# Reading an antibody interface on an XRE family regulator

The surface in question belongs to an XRE family transcriptional regulator from Bacillales, and is formed by helices and their adjoining loops. A strongly charged stretch lies mainly under the antibody's light chain, while the heavy chain covers a patch where hydrophobic side chains sit among charged ones.

The target sequence, possibly a single domain of the protein, is: MPINGYPKFKSYLVEFGIRQEEVAEILGMSREKLNTILNGRRNADFSMSEIIVLADRFKWSPEDVDRIFFTQNVANMQR

The starting binder is an antibody Fv: VH: EVQLVQSGAEVKKPGASVKVSCKASGYTFLYSITHWVRQAPGQGLEWMGRIVVYNDNTNYAQKFQGRVTMTRDTSISTAYMELSRLRSDDTAVYYCARELLEYWGQGTLVTVSS VL: QSVLTQPPSVSEAPRQRVTISCSGSSSNDVGDSVHWYQQLPGKAPKLLIYYNNRRAAGVSDRFSGSKSGTSASLAISGLQSEDEADYYCAAQVDENVPRVFGGGTKLTVL

The two are predicted to dock like this:
Amino acid sequence: MPINGYPKFKSYLVEFGIRQEEVAEILGMSREKLNTILNGRRNADFSMSEIIVLADRFKWSPEDVDRIFFTQNVANMQR
Amino acid sequence: EVQLVQSGAEVKKPGASVKVSCKASGYTFLYSITHWVRQAPGQGLEWMGRIVVYNDNTNYAQKFQGRVTMTRDTSISTAYMELSRLRSDDTAVYYCARELLEYWGQGTLVTVSS
Amino acid sequence: QSVLTQPPSVSEAPRQRVTISCSGSSSNDVGDSVHWYQQLPGKAPKLLIYYNNRRAAGVSDRFSGSKSGTSASLAISGLQSEDEADYYCAAQVDENVPRVFGGGTKLTVL
């Protein structure tokens, strides 16, 4: 679970001009719930199914999924 | 080549039910959302509800709550909308559409007449 | 039940510009973005503009959208006879009702 939400995903959305409300619509969730997940509040997290839906919609490779959702905190811990 | 192909026109009596199908191709149906929108003759578009396919979660417009059921069969990439206790003002073209309503089915005319 | 108001019809000459308005209450409900659909006679609706000003894939740059407060506009420049259609604005009411449509506007190209 990410400690500070999903800053890489937020950066991805800004880079590609994707609105957070579009992500919420794709997932069928409220914008409030999405914002809570993205900012890592109340231990909110994406389910694996939600990540898979996003990966399918945005055509991410497994490497993209790993980079956006998983890899950064692991690299810091592996020192 | 996203396609949504709907079942054929139906004629029903008041009080009956109708079930319209929407077969999807050209995308991963399991990871999608299907919406249903209707349009009475000469009238505007009216959102009815939607289903999140991967978890079967549904939301219905309040007007249809209690009369509409939206389901799906992932093995044949098909969404369904069933409307019960039909009345004459349910006569409309019923459309399915994908997640942002960016792709639409061809529409299904349902006529309710006594 | 429509919370979005559109003029019932607009008309303009070929090669001119027309705007179609969409108004409702000032809404910050879920970021109250406006979307626009074209419906040609006898056809299903087609997405033109989503999230206020983004054109859908394959939509001509003659179509543009804007939003200011509780009012949104679809603009069509260089009018062609093929643009004769009904046009609908739509907005999200809340997370459970992702589209409420305006009443529609019939565009006639004179």
């Amino acid at each position: 679970m990410p400690i500070n939400g999903y800053p890489k995903f937020k950066s991805y959305l800004v880079e590609f001009g994707i609105r957070q409300e579009e992500v919420a619509e794709i997932l069928g969730m409220s914008r409030e719930k999405l914002n809570t997940i993205l900012n890592g509040r109340r231990n909110a997290d994406f389910s694996m199914s939600e990540i898979i839906v996003l990966a399918d919609r945005f055509k991410w490779s497994p490497e993209d999924v790993d980079r956006i959702f998983f890899t950064q905190n692991v690299a810091n811990m592996q020192r | 080549e996203v396609q949504l192909v709907q079942s054929g026109a139906e004629v029903k009596k008041p009080g009956a039910s109708v079930k319209v199908s929407c077969k999807a191709s050209g995308y991963t149906f399991l990871y999608s959302i299907t919406h249903w929108v209707r349009q009475a003759p000469g009238q505007g578009l009216e959102w009815m509800g939607r289903i999140v396919v991967y978890n079967d979660n549904t939301n219905y417009a309040q007007k249809f709550q209690g009369r509409v059921t939206m389901t799906r069969d992932t093995s044949i990439s098909t969404a369904y909308m069933e409307l019960s206790r039909l009345r004459s003002d349910d006569t409309a073209v019923y459309y399915c559409a994908r997640e942002l309503l960016e792709y639409w089915g061809q529409g299904t005319l349902v006529t309710v007449s006594s | 039940q429509s919370v979005l108001t559109q003029p019932p019809s607009v008309s303009e000459a070929p090669r001119q510009r027309v705007t179609i308005s969409c108004s409702g209450s000032s809404s910050n409900d879920v970021g109250d973005s406006v979307h626009w659909y074209q419906q040609l006679p006898g056809k299903a609706p087609k997405l033109l503009i989503y999230y206020n000003n983004r054109r859908a894939a394959g939509v001509s740059d003659r179509f543009s959208g804007s939003k200011s407060g509780t009012s949104a506009s679809l603009a069509i420049s260089g009018l062609q006879s093929e643009d004769e259609a009904d046009y609908y604005c739509a907005a999200q009411v809340d997370e459970n009702v992702p589209r409420v449509f305006g009443g529609g506007t019939k565009l006639t190209v004179l």

Residues are numbered sequentially along each chain, not by an antibody convention, and binder residues are labelled heavy or light. Every structure and effect here is predicted, and none rests on a binding measurement. Each variant is built on, and compared with, the best design so far, called the reference.

## The light-chain edge near target Arg31

Light Gly31Ser + Asp32Asn + Gln92Ile is expected to be a much weaker binder than the start. Light Gly31 only grazes target Arg31, and the other two residues make no lasting contact, yet the variant cannot be placed reliably on the target. The contacts do not explain this, and no single mutation can be blamed.

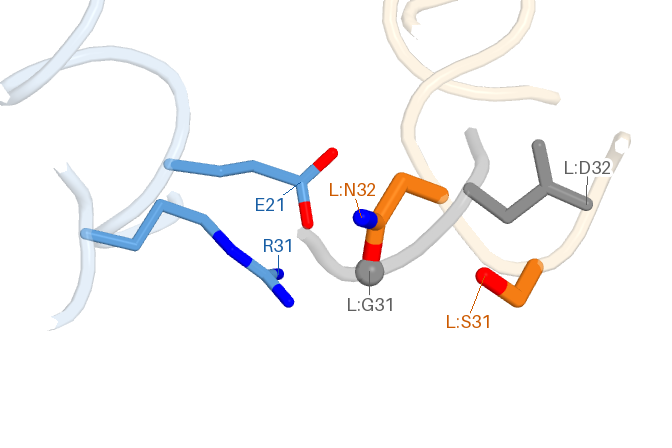
Light Gly31Ser and Asp32Asn, overlaid on the reference pose near target Glu21 and Arg31, with old side chains gray, new ones orange and target residues blue. The close-ups each come from a single predicted structure, whose polar contacts are dashed; a bond that most other predictions lack is treated as absent in the text.

## The heavy-chain patch around target Val53

Heavy Tyr31Met is expected to hurt badly. The tyrosine rests against target Ile52, Val53 and Asp56, whereas the methionine variant has no dependable binding pose. A flexible, nonpolar chain may be a poor substitute on a patch that is partly hydrophobic and partly acidic.

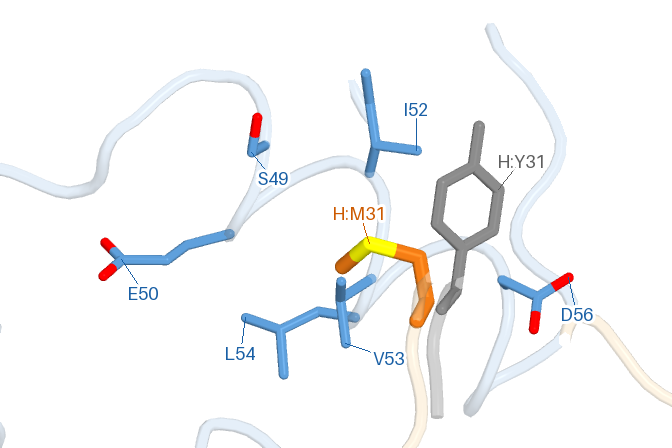
Heavy Tyr31Met, overlaid on the reference pose beside target Ile52, Val53 and Asp56.

With heavy Thr28Ser + Tyr31Asp + Ile33Arg, a far weaker binder is expected. Heavy Thr28 hydrogen-bonds to target Asp56, and heavy Ile33 skims target residues 25 to 28. The variant's placement is uncertain. Possible causes include an aspartate facing target Asp56 and a bulky arginine crowding the neighboring loop.

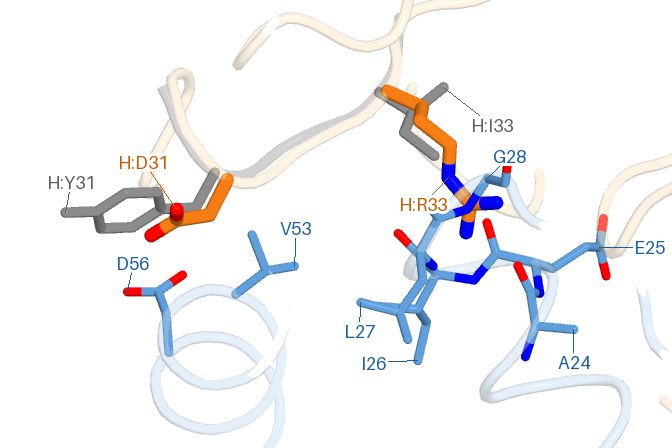
Heavy Tyr31Asp and Ile33Arg, overlaid on the reference pose near target Glu25 to Gly28, Val53 and Asp56.

## Contacts across both chains

Heavy Tyr54Phe + light Tyr51Leu + light Arg99Glu is expected to hurt severely. In the reference, heavy Tyr54 lies against target Ser49 and Val53. Light Tyr51 covers target Arg19, Glu21 and Glu22 and hydrogen-bonds to Glu25, which also forms a salt bridge with light Arg99. No trustworthy pose remains, plausibly because Glu25 loses these partners and is offered a negative charge instead.

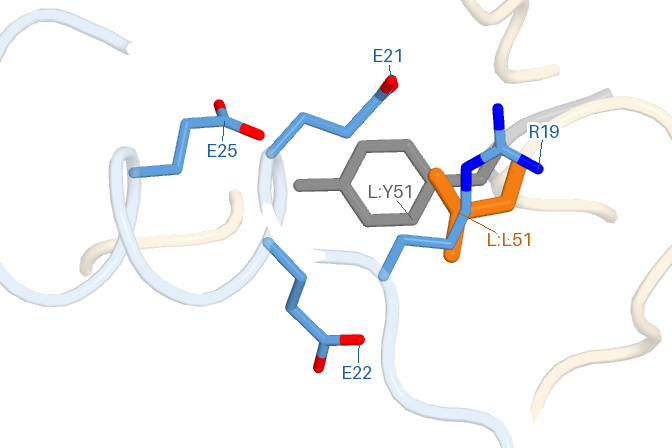
Light Tyr51Leu, overlaid on the reference pose by target Arg19, Glu21, Glu22 and Glu25.

Heavy Tyr31Asn + light Asp32Asn + light Asn52Asp is expected to be a stronger binder and becomes the reference. Heavy Asn31 gives up target Ile52 but stays against Val53 and hydrogen-bonds to Asp56, while heavy Thr28 loses its bond to that residue. Light Asn32 now hydrogen-bonds to target Arg31, and light Asp52 turns a glancing contact with target Arg19 into a salt bridge.

Light Ser33 and the backbone of light Tyr51 also gain hydrogen bonds to target Arg19, and heavy Tyr54 gains one to the backbone of target Leu27. Better polar pairing probably explains the gain, but the three mutations share the credit.

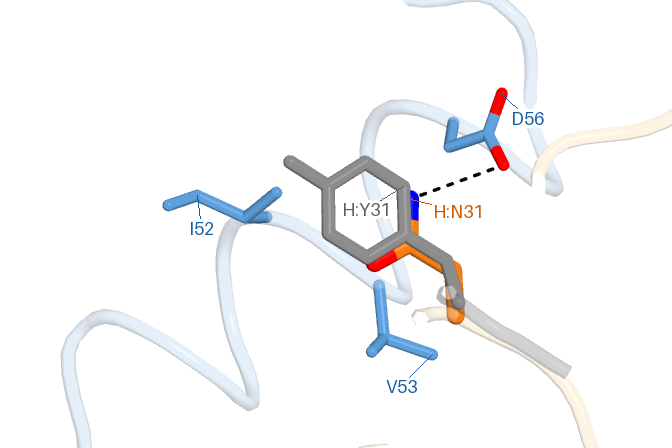
Heavy Tyr31Asn beside target Ile52, Val53 and Asp56.

## The rim and the aromatic contacts

On its own, light Gln92Ile is expected to hurt greatly. The glutamine merely brushes target Arg31, yet with isoleucine the pose becomes unreliable. So small a contact hardly accounts for the effect; the branched side chain may disturb the light CDR3 loop.

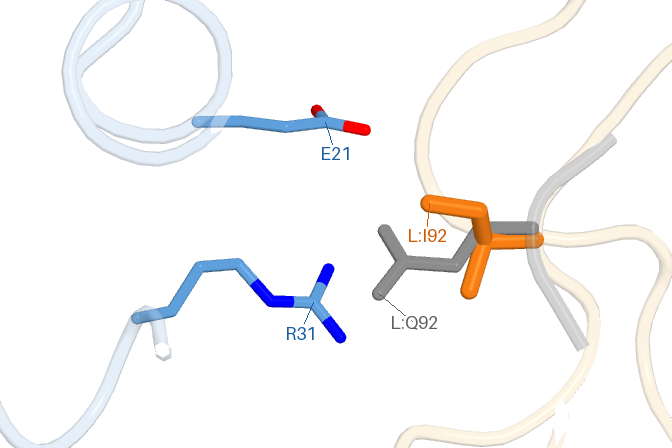
Light Gln92Ile, overlaid on the reference pose near target Glu21 and Arg31.

A much weaker binder is expected from heavy Ile33Arg + heavy Tyr54Arg + light Tyr51Phe. Arginines replace the residues beside the target's Gly28 loop and Val53, and phenylalanine lacks the hydroxyl that can bond to target Glu25. The variant has no convincing pose, and any of these changes could be responsible.

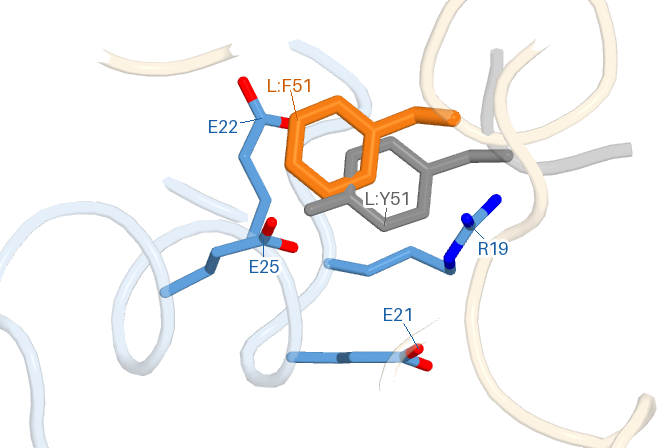
Light Tyr51Phe with target Arg19, Glu21, Glu22 and Glu25.

## The charged stretch from target Arg19 to Glu32

Heavy Arg50Leu + light Arg54Asn + light Pro98Phe is expected to do considerable harm. Heavy Arg50 and light Pro98 make only marginal contact, with target Gly28 and Glu25 respectively. Light Arg54, although close to the like charge of target Arg19, bonds to the backbone of Gly17 and pairs with Glu22. Shortening and neutralizing it may be why no reliable pose emerges, though the other mutations could contribute.

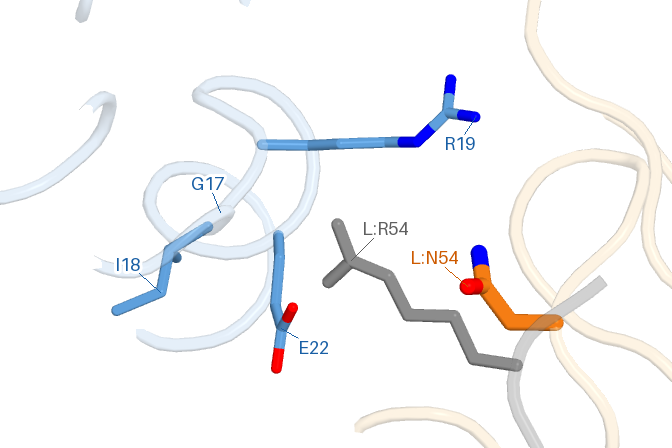
Light Arg54Asn near target Gly17, Ile18, Arg19 and Glu22.

Heavy Leu100Lys is expected to make little difference, so the reference keeps leucine. Packing against target Glu25 gives way to a salt bridge with Glu22, but the lysine also approaches target Arg57. Attraction and repulsion may roughly cancel.

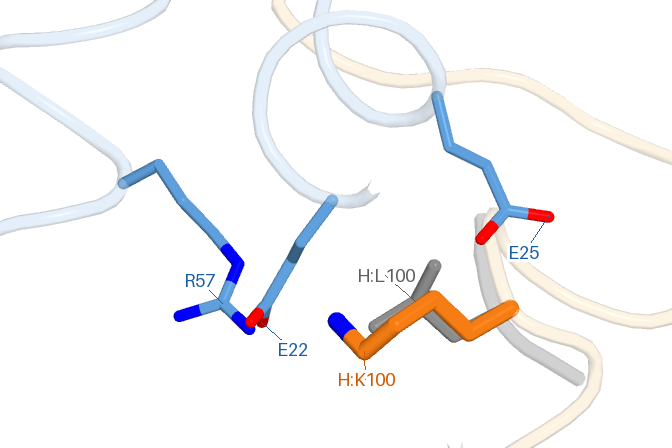
Heavy Leu100Lys among target Glu22, Glu25 and Arg57.

For heavy Thr28Tyr + light Asn32Arg + light Glu95Asp, the expectation is a far weaker binder. Heavy Tyr28 loses the threonine's faint contact with target Asp56, while light Asp95 rests on target Ser30 as the glutamate does. Light Arg32 replaces a hydrogen bond to target Arg31 with a meeting of positive charges, the likeliest culprit. Near target Arg19, the backbone bond from light Tyr51 disappears and the positive light Lys67 draws close.

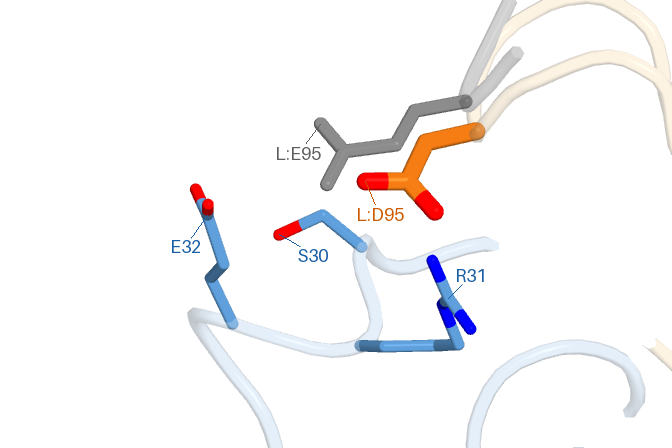
Light Glu95Asp next to target Ser30, Arg31 and Glu32.

## Around the target's Gly28 loop and Glu25

Heavy Ile33Val + heavy Tyr54Trp + light Glu95Asp is expected to help, and all three mutations enter the reference. Heavy Val33 skims the same residues as the isoleucine. Heavy Trp54 trades a hydrogen bond to target Leu27 for packing against it, keeping Ser49 and Val53 but leaving Glu50, and heavy Val52 settles against target Gly28. Light Asp95 gains a salt bridge with target Arg31, though it nears Glu32.

The larger ring may suit this hydrophobic patch, but its contribution is not isolated. Light Glu95Asp also appears in the previous variant, a reminder that a combined result is no verdict on each mutation.

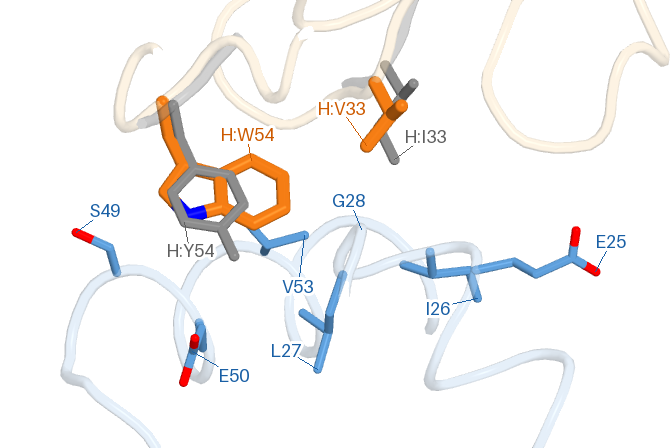
Heavy Tyr54Trp and Ile33Val with target Glu25 to Gly28, Ser49, Glu50 and Val53.

Heavy Arg50His + heavy Arg98Asp + light Tyr51Asn is expected to be a much weaker binder. In this reference, heavy Arg50 hydrogen-bonds to the backbone of target Gly28, and heavy Arg98 sits near target Arg57. Reversing the latter charge looks attractive, but the variant has no credible pose. Losing the reach of heavy Arg50 or the ring of light Tyr51 may outweigh any benefit.

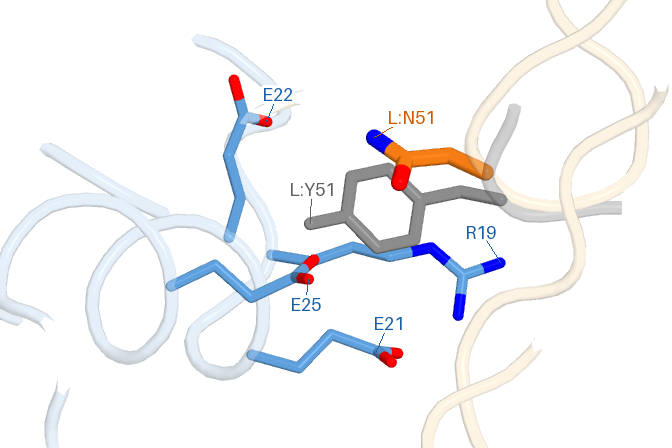
Light Tyr51Asn, overlaid on the reference pose by target Arg19, Glu21, Glu22 and Glu25.

Light Arg99Met is expected to hurt a great deal. The salt bridge with target Glu25 vanishes and methionine makes no stable contact, although light Ser33 gains a backbone hydrogen bond to target Glu21. Because this mutation stands alone, it is good evidence that the position needs its positive charge.

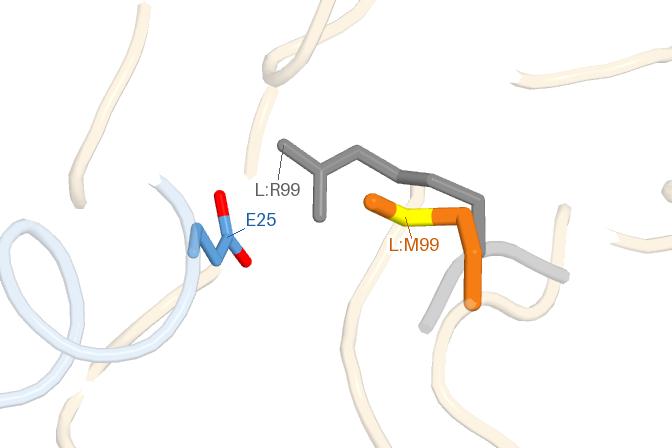
Light Arg99Met near target Glu25.

## The target's arginines

Heavy Glu99Ser is expected to give a stronger binder and is carried forward. The glutamate lies against target Ile26 and pairs with Arg57, whereas serine only grazes Glu25. However, heavy Arg98 is no longer close to target Arg57. Relief of that repulsion, or removal of an acid near the target's glutamates, may be worth more than the salt bridge.

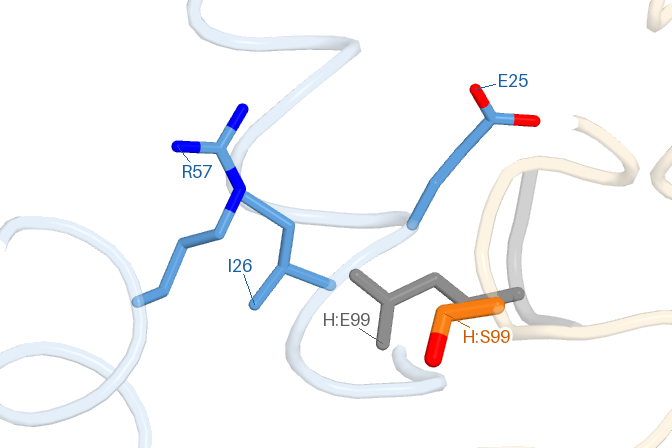
Heavy Glu99Ser near target Glu25, Ile26 and Arg57.

Heavy Arg50Ser + light Asn32Ser + light Asp52Tyr is expected to be a far weaker binder. These positions lose, respectively, the hydrogen bonds to target Gly28 and Arg31 and the salt bridge with Arg19. Light Ser33 loses its bonds to target Arg19 and Glu21, and light Tyr51 its backbone bond to Arg19. New bonds from light Tyr51 to the backbone of target Glu21 and Glu22 apparently cannot compensate.

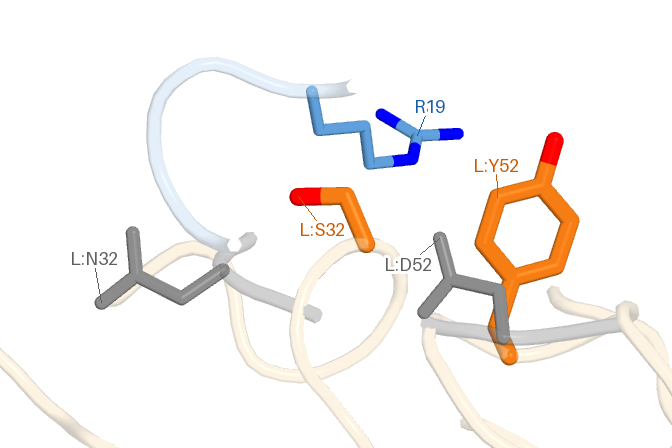
Light Asn32Ser and Asp52Tyr near target Arg19, with the reference binder overlaid on the variant's pose.

## What the target wants

The best design carries heavy Tyr31Asn + Ile33Val + Tyr54Trp + Glu99Ser and light Asp32Asn + Asn52Asp + Glu95Asp. It is expected to be a much stronger binder than the start, and its interface is predicted with confidence.

Its sequence is: VH: EVQLVQSGAEVKKPGASVKVSCKASGYTFLNSVTHWVRQAPGQGLEWMGRIVVWNDNTNYAQKFQGRVTMTRDTSISTAYMELSRLRSDDTAVYYCARSLLEYWGQGTLVTVSS VL: QSVLTQPPSVSEAPRQRVTISCSGSSSNDVGNSVHWYQQLPGKAPKLLIYYDNRRAAGVSDRFSGSKSGTSASLAISGLQSEDEADYYCAAQVDDNVPRVFGGGTKLTVL

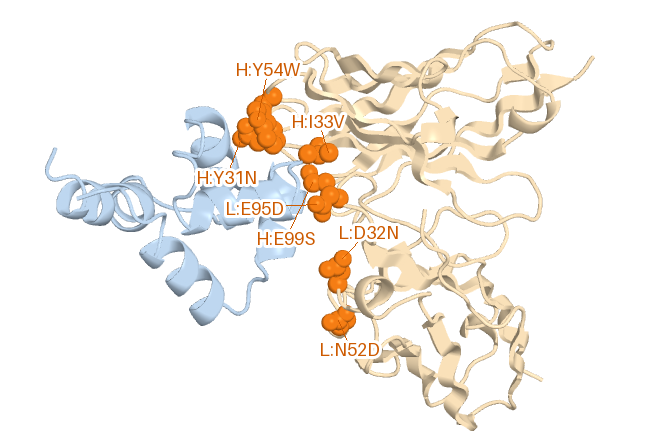
The final complex, with the target pale blue, the binder pale orange and side chains that differ from the start as orange spheres.

On the light chain, the predictions favor complementary charges: Arg99 for target Glu25, Arg54 for Glu22 and Asp52 for Arg19. They also favor Tyr51 lying across this stretch, supported by hydrogen bonds from Ser33 and Asn32. On the heavy chain, they favor a large aromatic at 54 against target Leu27 and Val53, Asn31 bonding to Asp56, Arg50 reaching the Gly28 backbone, and a small neutral residue at 99. Heavy 100 accepts leucine or lysine.

The clearest things to avoid, each tested alone, are methionine at light 99 or heavy 31 and isoleucine at light 92. Evidence from combined mutations also argues against replacing light Tyr51 or heavy Arg50, and against a positive charge facing target Arg31. A salt bridge is worth judging together with the charges around it.